Biochemist: The target is a thioesterase from Mycobacteriales.

Its sequence: MAVRGKHFELSGLEFLRALASGELEHSPIAHTLGFRVTEAKEGSATIELEPAEFLYNAVGSVHGGAVTAIADSAMGFAVSTTLPASVGYTTLDLNIRFLRPVTEETGTIRATGYAEHSGRTTATARAEIRDSDDRLLASATARCMILRPESS

The starting minibinder, 68 residues long: SNAYFSAEERELLRQMQAVLAKVAPRGAKSDFFGTDDGPTDDPELDRLVDELQRLYREYYEAVMEKSR

Computed backbone of the complex, before any changes:
């Protein structure tokens, strides 16, 4: 498990690439849901999840909350890739549209987040969740506040 | 239990969460993006944002002291 201070010692992009390479351990929520960062670039991040029955709602598809969790993570990670060390973010709102159900038959799903605006105090992002055939499963948007330990 | 956060960190996070609960809905009704440029037309939003930033600095400092 990575030491919490490591999160603040690396830029957001450096941190996410360390997660993707396996150099650093993912957060507890990633382990609980079974997702991992697979790619990070300036302004974007990709998360993969293998659908599984432990994620299902009572009627046999991946719970919308689980899809929402990876969308939120991808958007926040995308914003994080634009931030230097010590600078964090928090999500203020999140909107998601579910377009297709997700099951084990869907296969690996990818949530790709994009930072669309990244100012001094505010950020916005969007995400697309797709299957291996590039079929759109869900789309999301978020507003974030950027948190800085030093005012300037 | 296996505590991920110290007691000091938990208290700071609790205070931040309380402030954030006021920022989010107010930001939806105000010039939220204007906070990038300094004071907005909503002084209470400005105050809440400043308070959240102060609490974040304290949280960051607490984390970094424990990481040494």
């Amino acid at each position: 498990m990575a030491v919490r201070g490591k999160h603040f010692e690396l830029s957001g992009l450096e941190f996410l690439r360390a997660l993707a390479s396996g150099e650093l351990e993912h957060s507890p929520i990633a382990h609980t849901l079974g997702f991992r960062v697979t790619e990070a670039k300036e302004g974007s991040a990709t998360i993969e999840l293998e659908p599984a029955e432990f994620l299902y709602n009572a009627v046999g598809s991946v719970h919308g909350g689980a899809v929402t969790a990876i969308a939120d993570s991808a958007m926040g990670f995308a914003v994080s890739t634009t931030l230097p060390a010590s600078v964090g973010y928090t999500t203020l709102d999140l909107n998601i549209r579910f377009l297709r159900p997700v099951t084990e038959e869907t296969g690996t799903i990818r949530a790709t987040g994009y930072a669309e605006h990244s100012g001094r105090t505010t950020a916005t992002a969007r995400a697309e969740i797709r299957d291996s055939d590039d079929r759109l499963l869900a789309s999301a948007t978020a507003r974030c506040m950027i948190l800085r330990p030093e005012s300037s | 239990s296996n505590a991920y956060f110290s007691a000091e960190e938990r208290e700071l996070l609790r205070q931040m969460q309380a402030v954030l609960a006021k920022v989010a809905p107010r930001g939806a009704k105000s010039d939220f993006f204007g906070t990038d440029d300094g004071p907005t037309d909503d002084p209470e939003l400005d105050r809440l944002v400043d308070e959240l930033q102060r609490l974040y600095r304290e949280y960051y400092e607490a984390v970094m002291e424990k990481s040494r």

What does the site look like?

Structural biologist: Target strands supply T90, L92, T122, R143, M145 and L147. They are flanked by loops carrying S86, G119 to T121, R148 and P149, and by F8 on a helix. All structures and binding outcomes here are computed rather than measured.

Biochemist: Each step is compared with the best design so far, the reference. What does G27S, in binder helix 1, do?

Structural biologist: It outperforms the start in silico and is carried forward. Glycine grazes target R143, whereas serine grazes target L92, and binder D37 gains a hydrogen bond to target T121. With so little direct contact, the benefit may be indirect, perhaps from a less flexible helix.

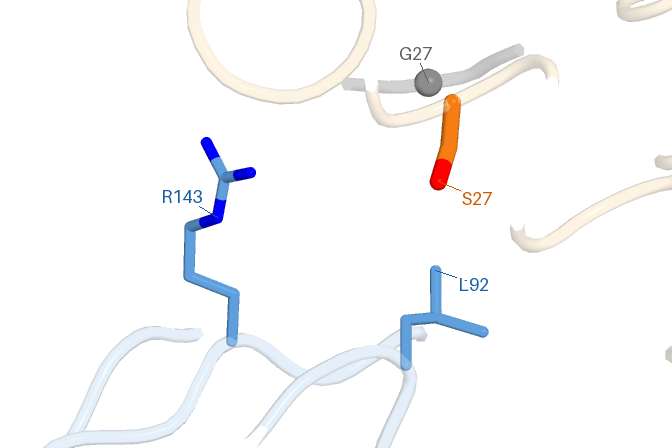
G27S beside target L92 and R143, with the old side chain gray, the new one orange and target residues blue. Dashes in these pictures mark polar contacts in a single prediction; the text goes by what most predictions agree on, which may be fewer bonds.

Biochemist: And F32Y+D36H, in helix 2 and the following loop?

Structural biologist: The pair is predicted to bind far more weakly and is dropped. Binder F32 rests against target L92, T121, T122 and M145, while binder D36 hydrogen-bonds to the target backbone from R120 to T122. Neither replacement holds a steady contact. The added hydroxyl may suit that largely nonpolar patch poorly, and histidine may not fit the loop, but their effects cannot be separated.

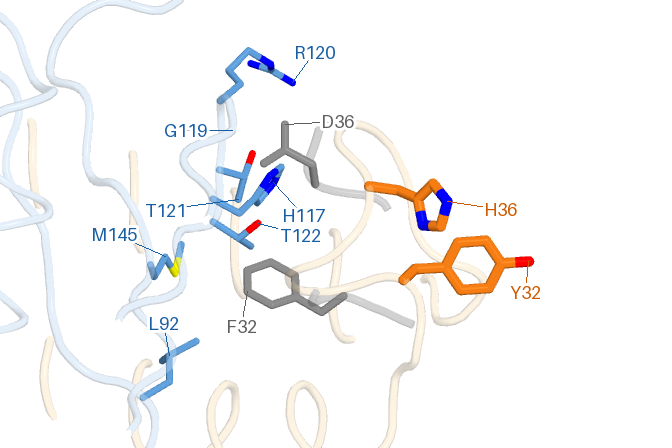
F32Y+D36H with target L92, G119 to T122 and M145.

Biochemist: What about G34E, in helix 2?

Structural biologist: It comes out ahead in the prediction and joins the reference. Neither residue makes lasting contact with the target, so contacts don't explain the gain. Glutamate may simply support a helix better than glycine does.

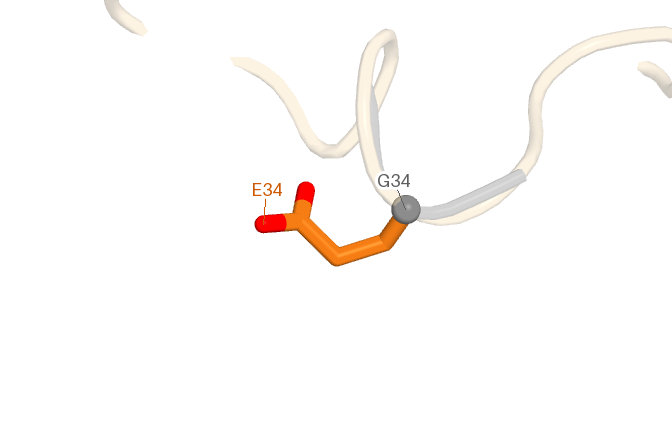
G34E, with no target residue close enough to draw.

Biochemist: How does Q53L+Y59V, in helix 3, fare?

Structural biologist: It underperforms in silico, so the reference stands. Leucine still lies against target M145 and L147 but cannot make glutamine's hydrogen bonds to the backbone of target I146 and R148. The shorter valine loses tyrosine's contact with target F8. Either loss could account for the result.

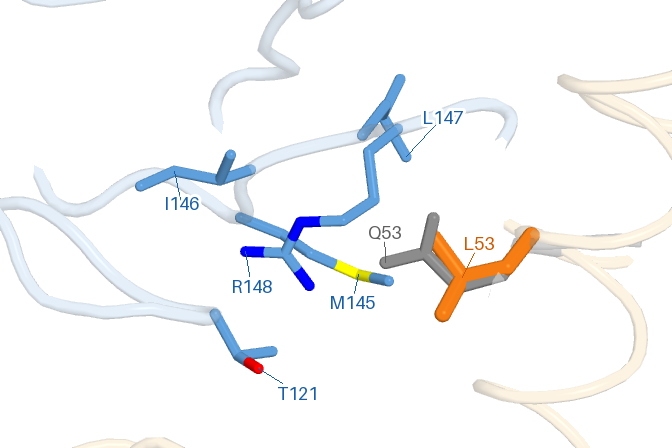
Q53L with target M145, I146, L147 and R148.

Biochemist: And S27F+Y56H, in helices 1 and 3?

Structural biologist: That falls far behind in the prediction and is set aside. In the reference, binder Y56 nestles among target F8, L147, R148 and P149 and hydrogen-bonds to the backbone of target S86 and G88. The variant cannot be placed reliably on the target, so its contacts are unknown. Histidine's shorter reach and phenylalanine's bulk are both possible causes.

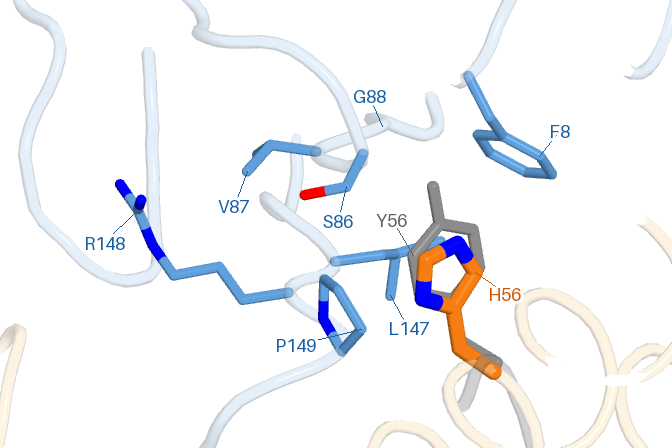
Y56H with target F8, S86 to G88 and L147 to P149.

Biochemist: What does F5Y do in the binder's N-terminal loop?

Structural biologist: It is predicted to be neutral and is not adopted at this step. Tyrosine leans on target R4, where phenylalanine has no stable contact, but that apparently adds little.

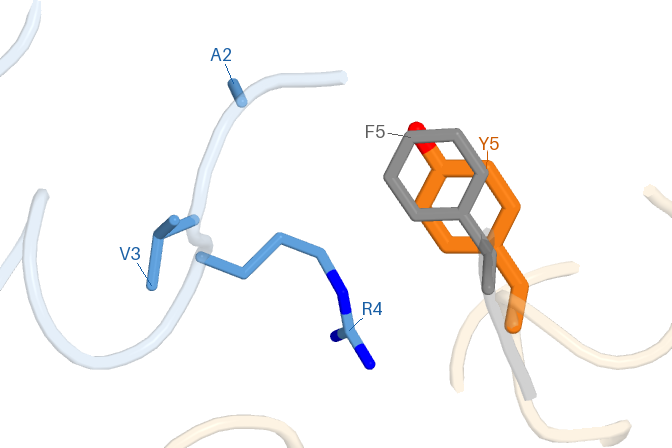
F5Y near target A2, V3 and R4.

Biochemist: What about F33D+D36N, in helix 2 and the loop after it?

Structural biologist: It is predicted to be strongly deleterious and is dropped. Binder F33 lies against target L92, T122 and R143; aspartate keeps only R143, forming a salt bridge. Binder N36 preserves the hydrogen bonds to the target loop but lacks aspartate's charge. The new salt bridge seems unable to offset the lost aromatic packing, the lost charge at position 36, or both.

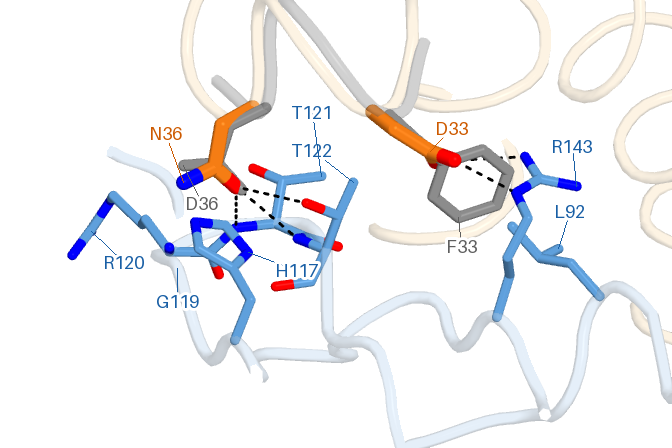
F33D+D36N with target L92, G119 to T122 and R143.

Biochemist: And L20S+K66R, in helices 1 and 3?

Structural biologist: This variant is predicted to bind more tightly and becomes the reference. Leucine sits against target T90, whereas serine only brushes T90 and L92. Unlike lysine, arginine reaches target R4, despite their like charges. Binder A24 also gains contact with target L92, and binder D36 with target R120. The binder may settle differently, but neither substitution can be credited alone.

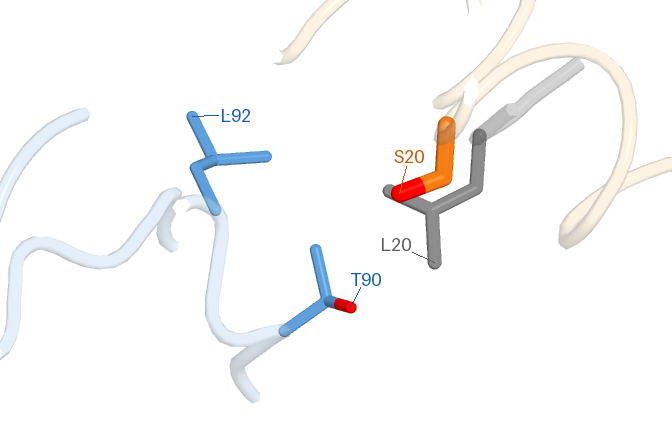
L20S with target T90 and L92.

Biochemist: What happens with the loop substitution D36Q?

Structural biologist: It comes out behind in the prediction, so aspartate stays. Glutamine touches target H117 and gives up the hydrogen bonds to target R120, T121 and T122. Neighboring binder D37 also loses its salt bridge to target R120. A short carboxylate is well suited to accepting bonds from backbone amides, and the longer, neutral glutamine probably misses that geometry.

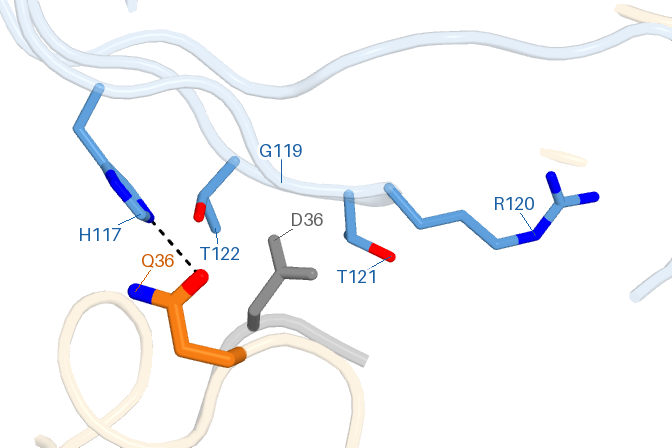
D36Q with target H117 and G119 to T122.

Biochemist: And S67W, in the binder's C-terminal tail?

Structural biologist: It ties with the reference in silico and is not kept. Serine skims the target's N-terminus, while tryptophan lies against target G5, K6 and E9 and hydrogen-bonds to that glutamate. These added contacts bring no clear gain, perhaps because chain ends tend to be mobile.

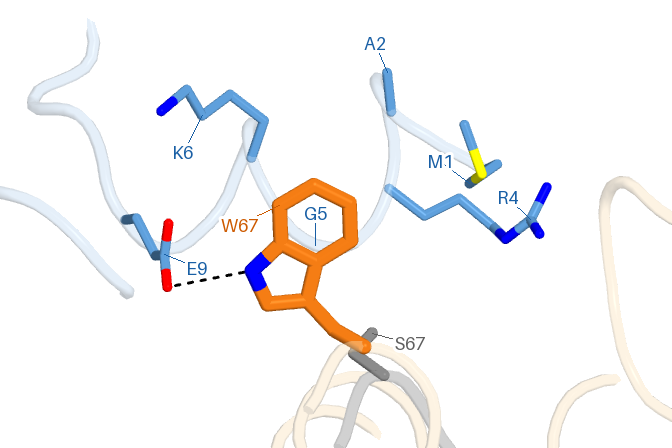
S67W with target M1, R4, G5, K6 and E9.

Biochemist: How about Y56R, in helix 3?

Structural biologist: It underperforms by a wide margin in silico, and tyrosine stays. Arginine retains contact with target F8 and L147 and the bond to target S86, but loses target R148, P149 and the bond to G88. This single substitution suggests that the site favors a rigid ring with a polar tip, which can pack and hydrogen-bond at once.

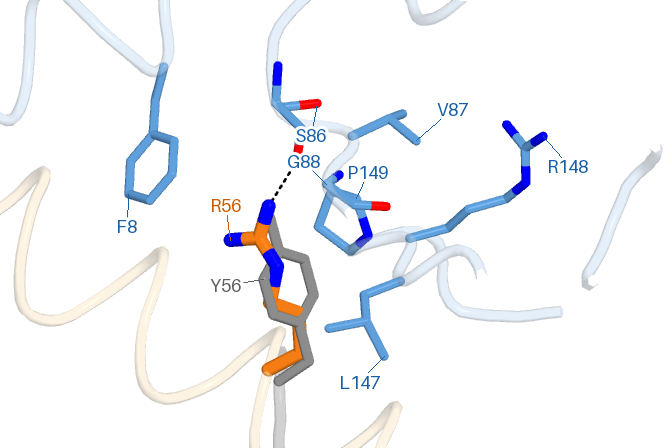
Y56R with target F8, S86 to G88 and L147 to P149.

Biochemist: What does F5Y+R10L do, in the N-terminal loop and helix 1?

Structural biologist: It is predicted to be beneficial, and both substitutions are carried forward. Binder position 5 loses a faint touch on target R4, and position 10 has no steady contact before or after, so the interface offers no explanation. The earlier neutral F5Y hints at R10L or the combination, though that comparison used a different reference.

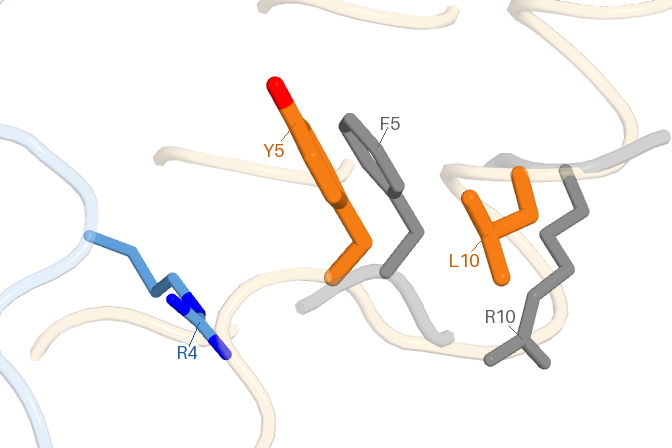
F5Y+R10L with target R4.

Biochemist: And A3I, in that same loop?

Structural biologist: The prediction is essentially unchanged, so alanine stays. Neither side chain engages the target, and the extra hydrophobic bulk apparently finds nothing there to cover.

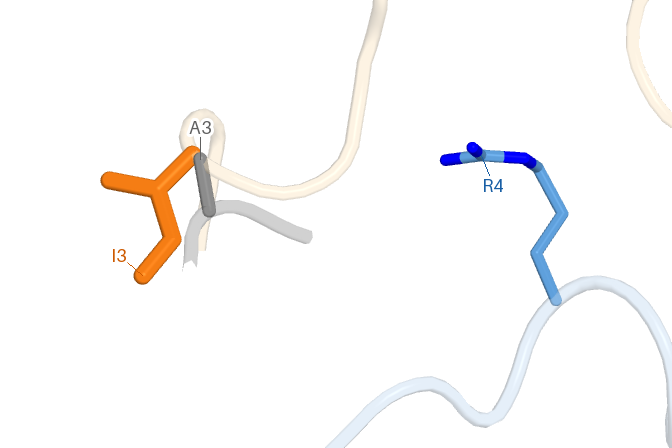
A3I with target R4.

Biochemist: What about A3R+V49L, in that loop and helix 3?

Structural biologist: It is predicted to bind more weakly and is dropped. Binder position 3 remains off the interface, and leucine meets target M145 just as valine does. Leucine's shape or arginine's charge could be responsible, but the contacts don't tell us.

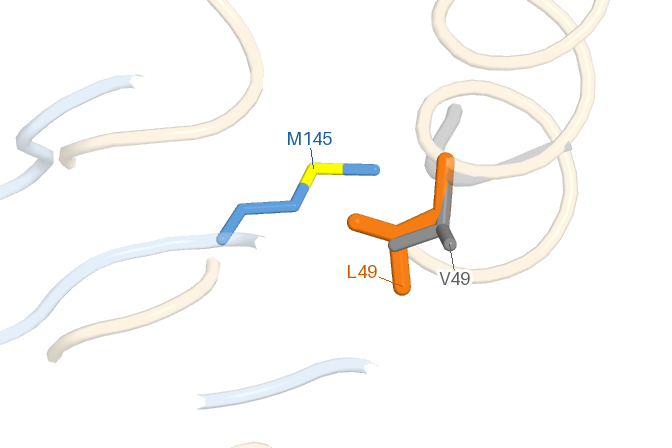
V49L with target M145.

Biochemist: How does E9V, in binder helix 1, compare?

Structural biologist: It comes out level in the prediction and is not adopted. Binder E9 forms a salt bridge with target R4 in the starting design, but has no steady partner in this reference. Valine has none either, so there seems little to lose.

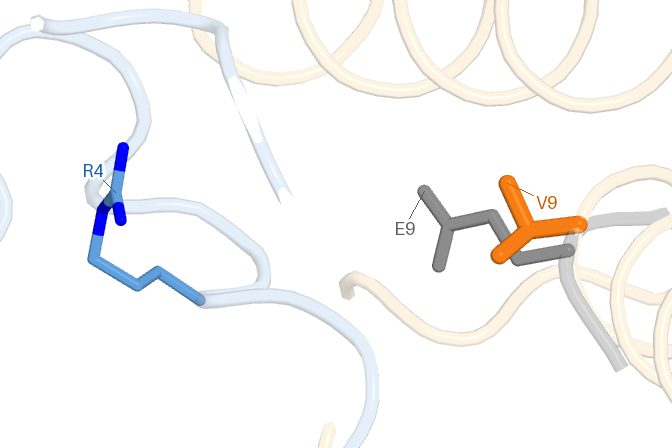
Binder E9V with target R4.

Biochemist: And Y4S+Y56K, in the N-terminal loop and helix 3?

Structural biologist: Predicted binding is far weaker, and the reference stands. No dependable arrangement of the complex emerges. Binder Y4 has no lasting target contact in the reference, whereas binder Y56 bridges target F8 and the segments around G88 and L147. Given Y56R, losing that ring is the likelier cause, though this pair does not isolate it.

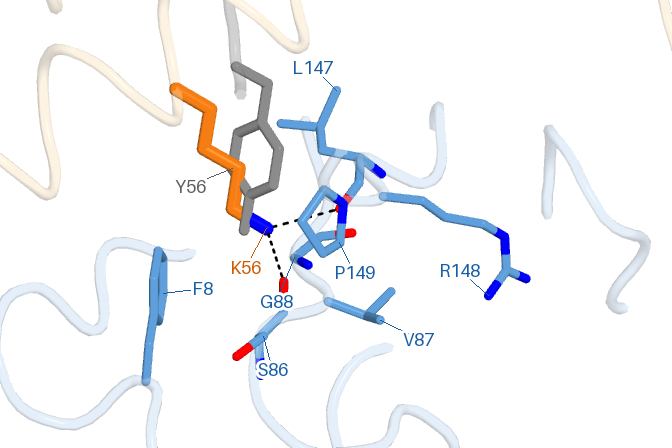
Y56K with target F8, S86 to G88 and L147 to P149.

Biochemist: What does D36K do in the loop after helix 2?

Structural biologist: It is predicted to be deleterious and is not kept. Lysine holds none of aspartate's contacts with target G119 to T122. Binder D37 gains a bond to the backbone of target T121 but loses its salt bridge to target R120. A long, positive side chain is probably a poor match for backbone amides beside an arginine.

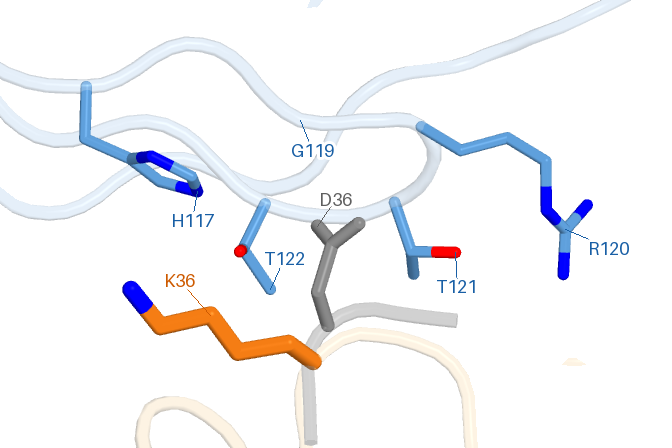
D36K with target H117 and G119 to T122.

Biochemist: And D36T, at the same position?

Structural biologist: Threonine also underperforms in silico, so aspartate stays. It only grazes target R120 and T121, without aspartate's hydrogen bonds, and binder D37 loses both its salt bridge and its bond to target T121. Being small and polar is apparently not enough here.

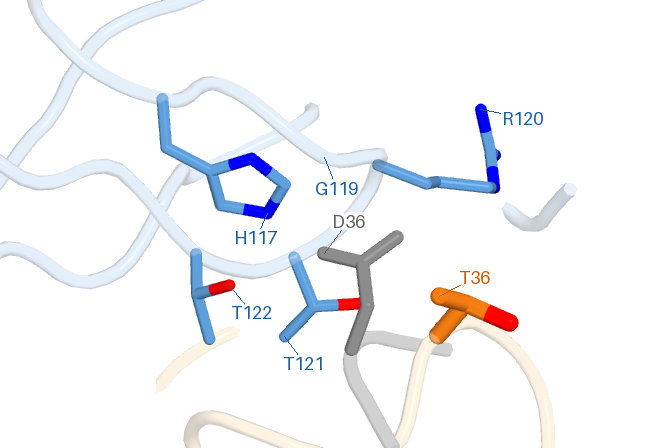
D36T with target H117 and G119 to T122.

Biochemist: What about S20W, in helix 1?

Structural biologist: It is predicted to be neutral, and serine stays. Where serine brushes target T90 and L92, tryptophan rests on T90 and hydrogen-bonds to it and to the backbone of target T91. The position seems to tolerate very different sizes without rewarding extra contact.

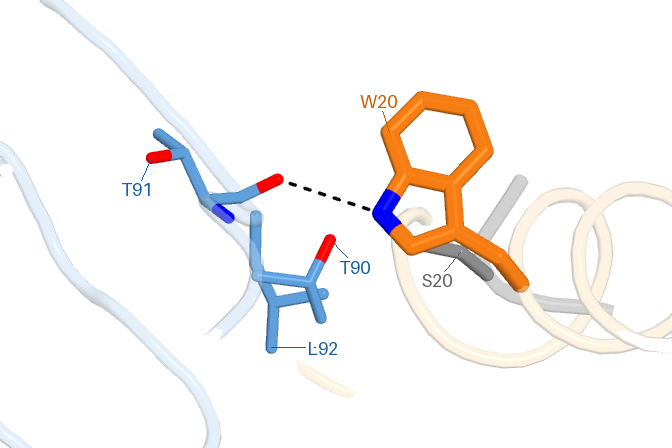
S20W with target T90, T91 and L92.

Biochemist: Which design ranks highest overall?

Structural biologist: The one carrying F5Y+R10L+L20S+G27S+G34E+K66R. It comes out far ahead of the start in the prediction, with a confidently modelled interface.

Its sequence: SNAYYSAEELELLRQMQAVSAKVAPRSAKSDFFETDDGPTDDPELDRLVDELQRLYREYYEAVMERSR

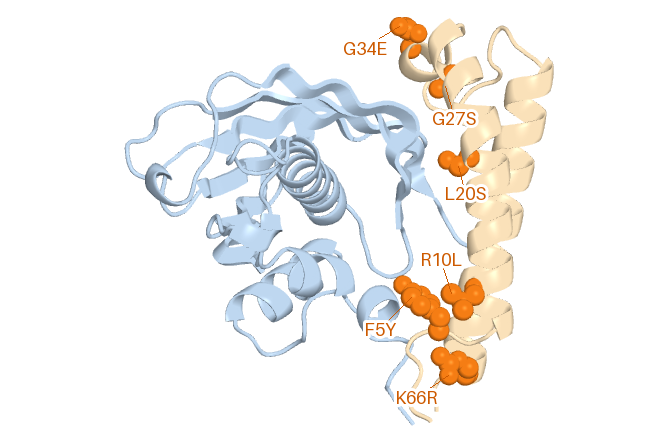
The whole final complex, with the target pale blue, the binder pale orange and side chains that differ from the start as orange spheres.

Biochemist: So what does this target want from a binder?

Structural biologist: The predictions most clearly favor aspartate at binder position 36, bonding to the target backbone from R120 to T122, and tyrosine at 56, combining ring packing with bonds to target S86 and G88. Binder D37 adds a salt bridge to target R120.

They also favor keeping binder F32 and F33 over target L92, binder Q53 bonded to the target backbone, binder V49 on target M145 and binder Y59 on target F8, although that evidence comes from paired substitutions. Binder L52, Y60, V63 and M64 extend the modelled nonpolar cover over target M145, L147 and F8, but are untested.

The predictions argue against long, positive or branched replacements for binder D36, and against a flexible cation in place of binder Y56. Added bulk at binder positions 3, 20 and 67 is tolerated without benefit. The favored variants keep the central contacts intact and differ at the edge of the interface or away from it.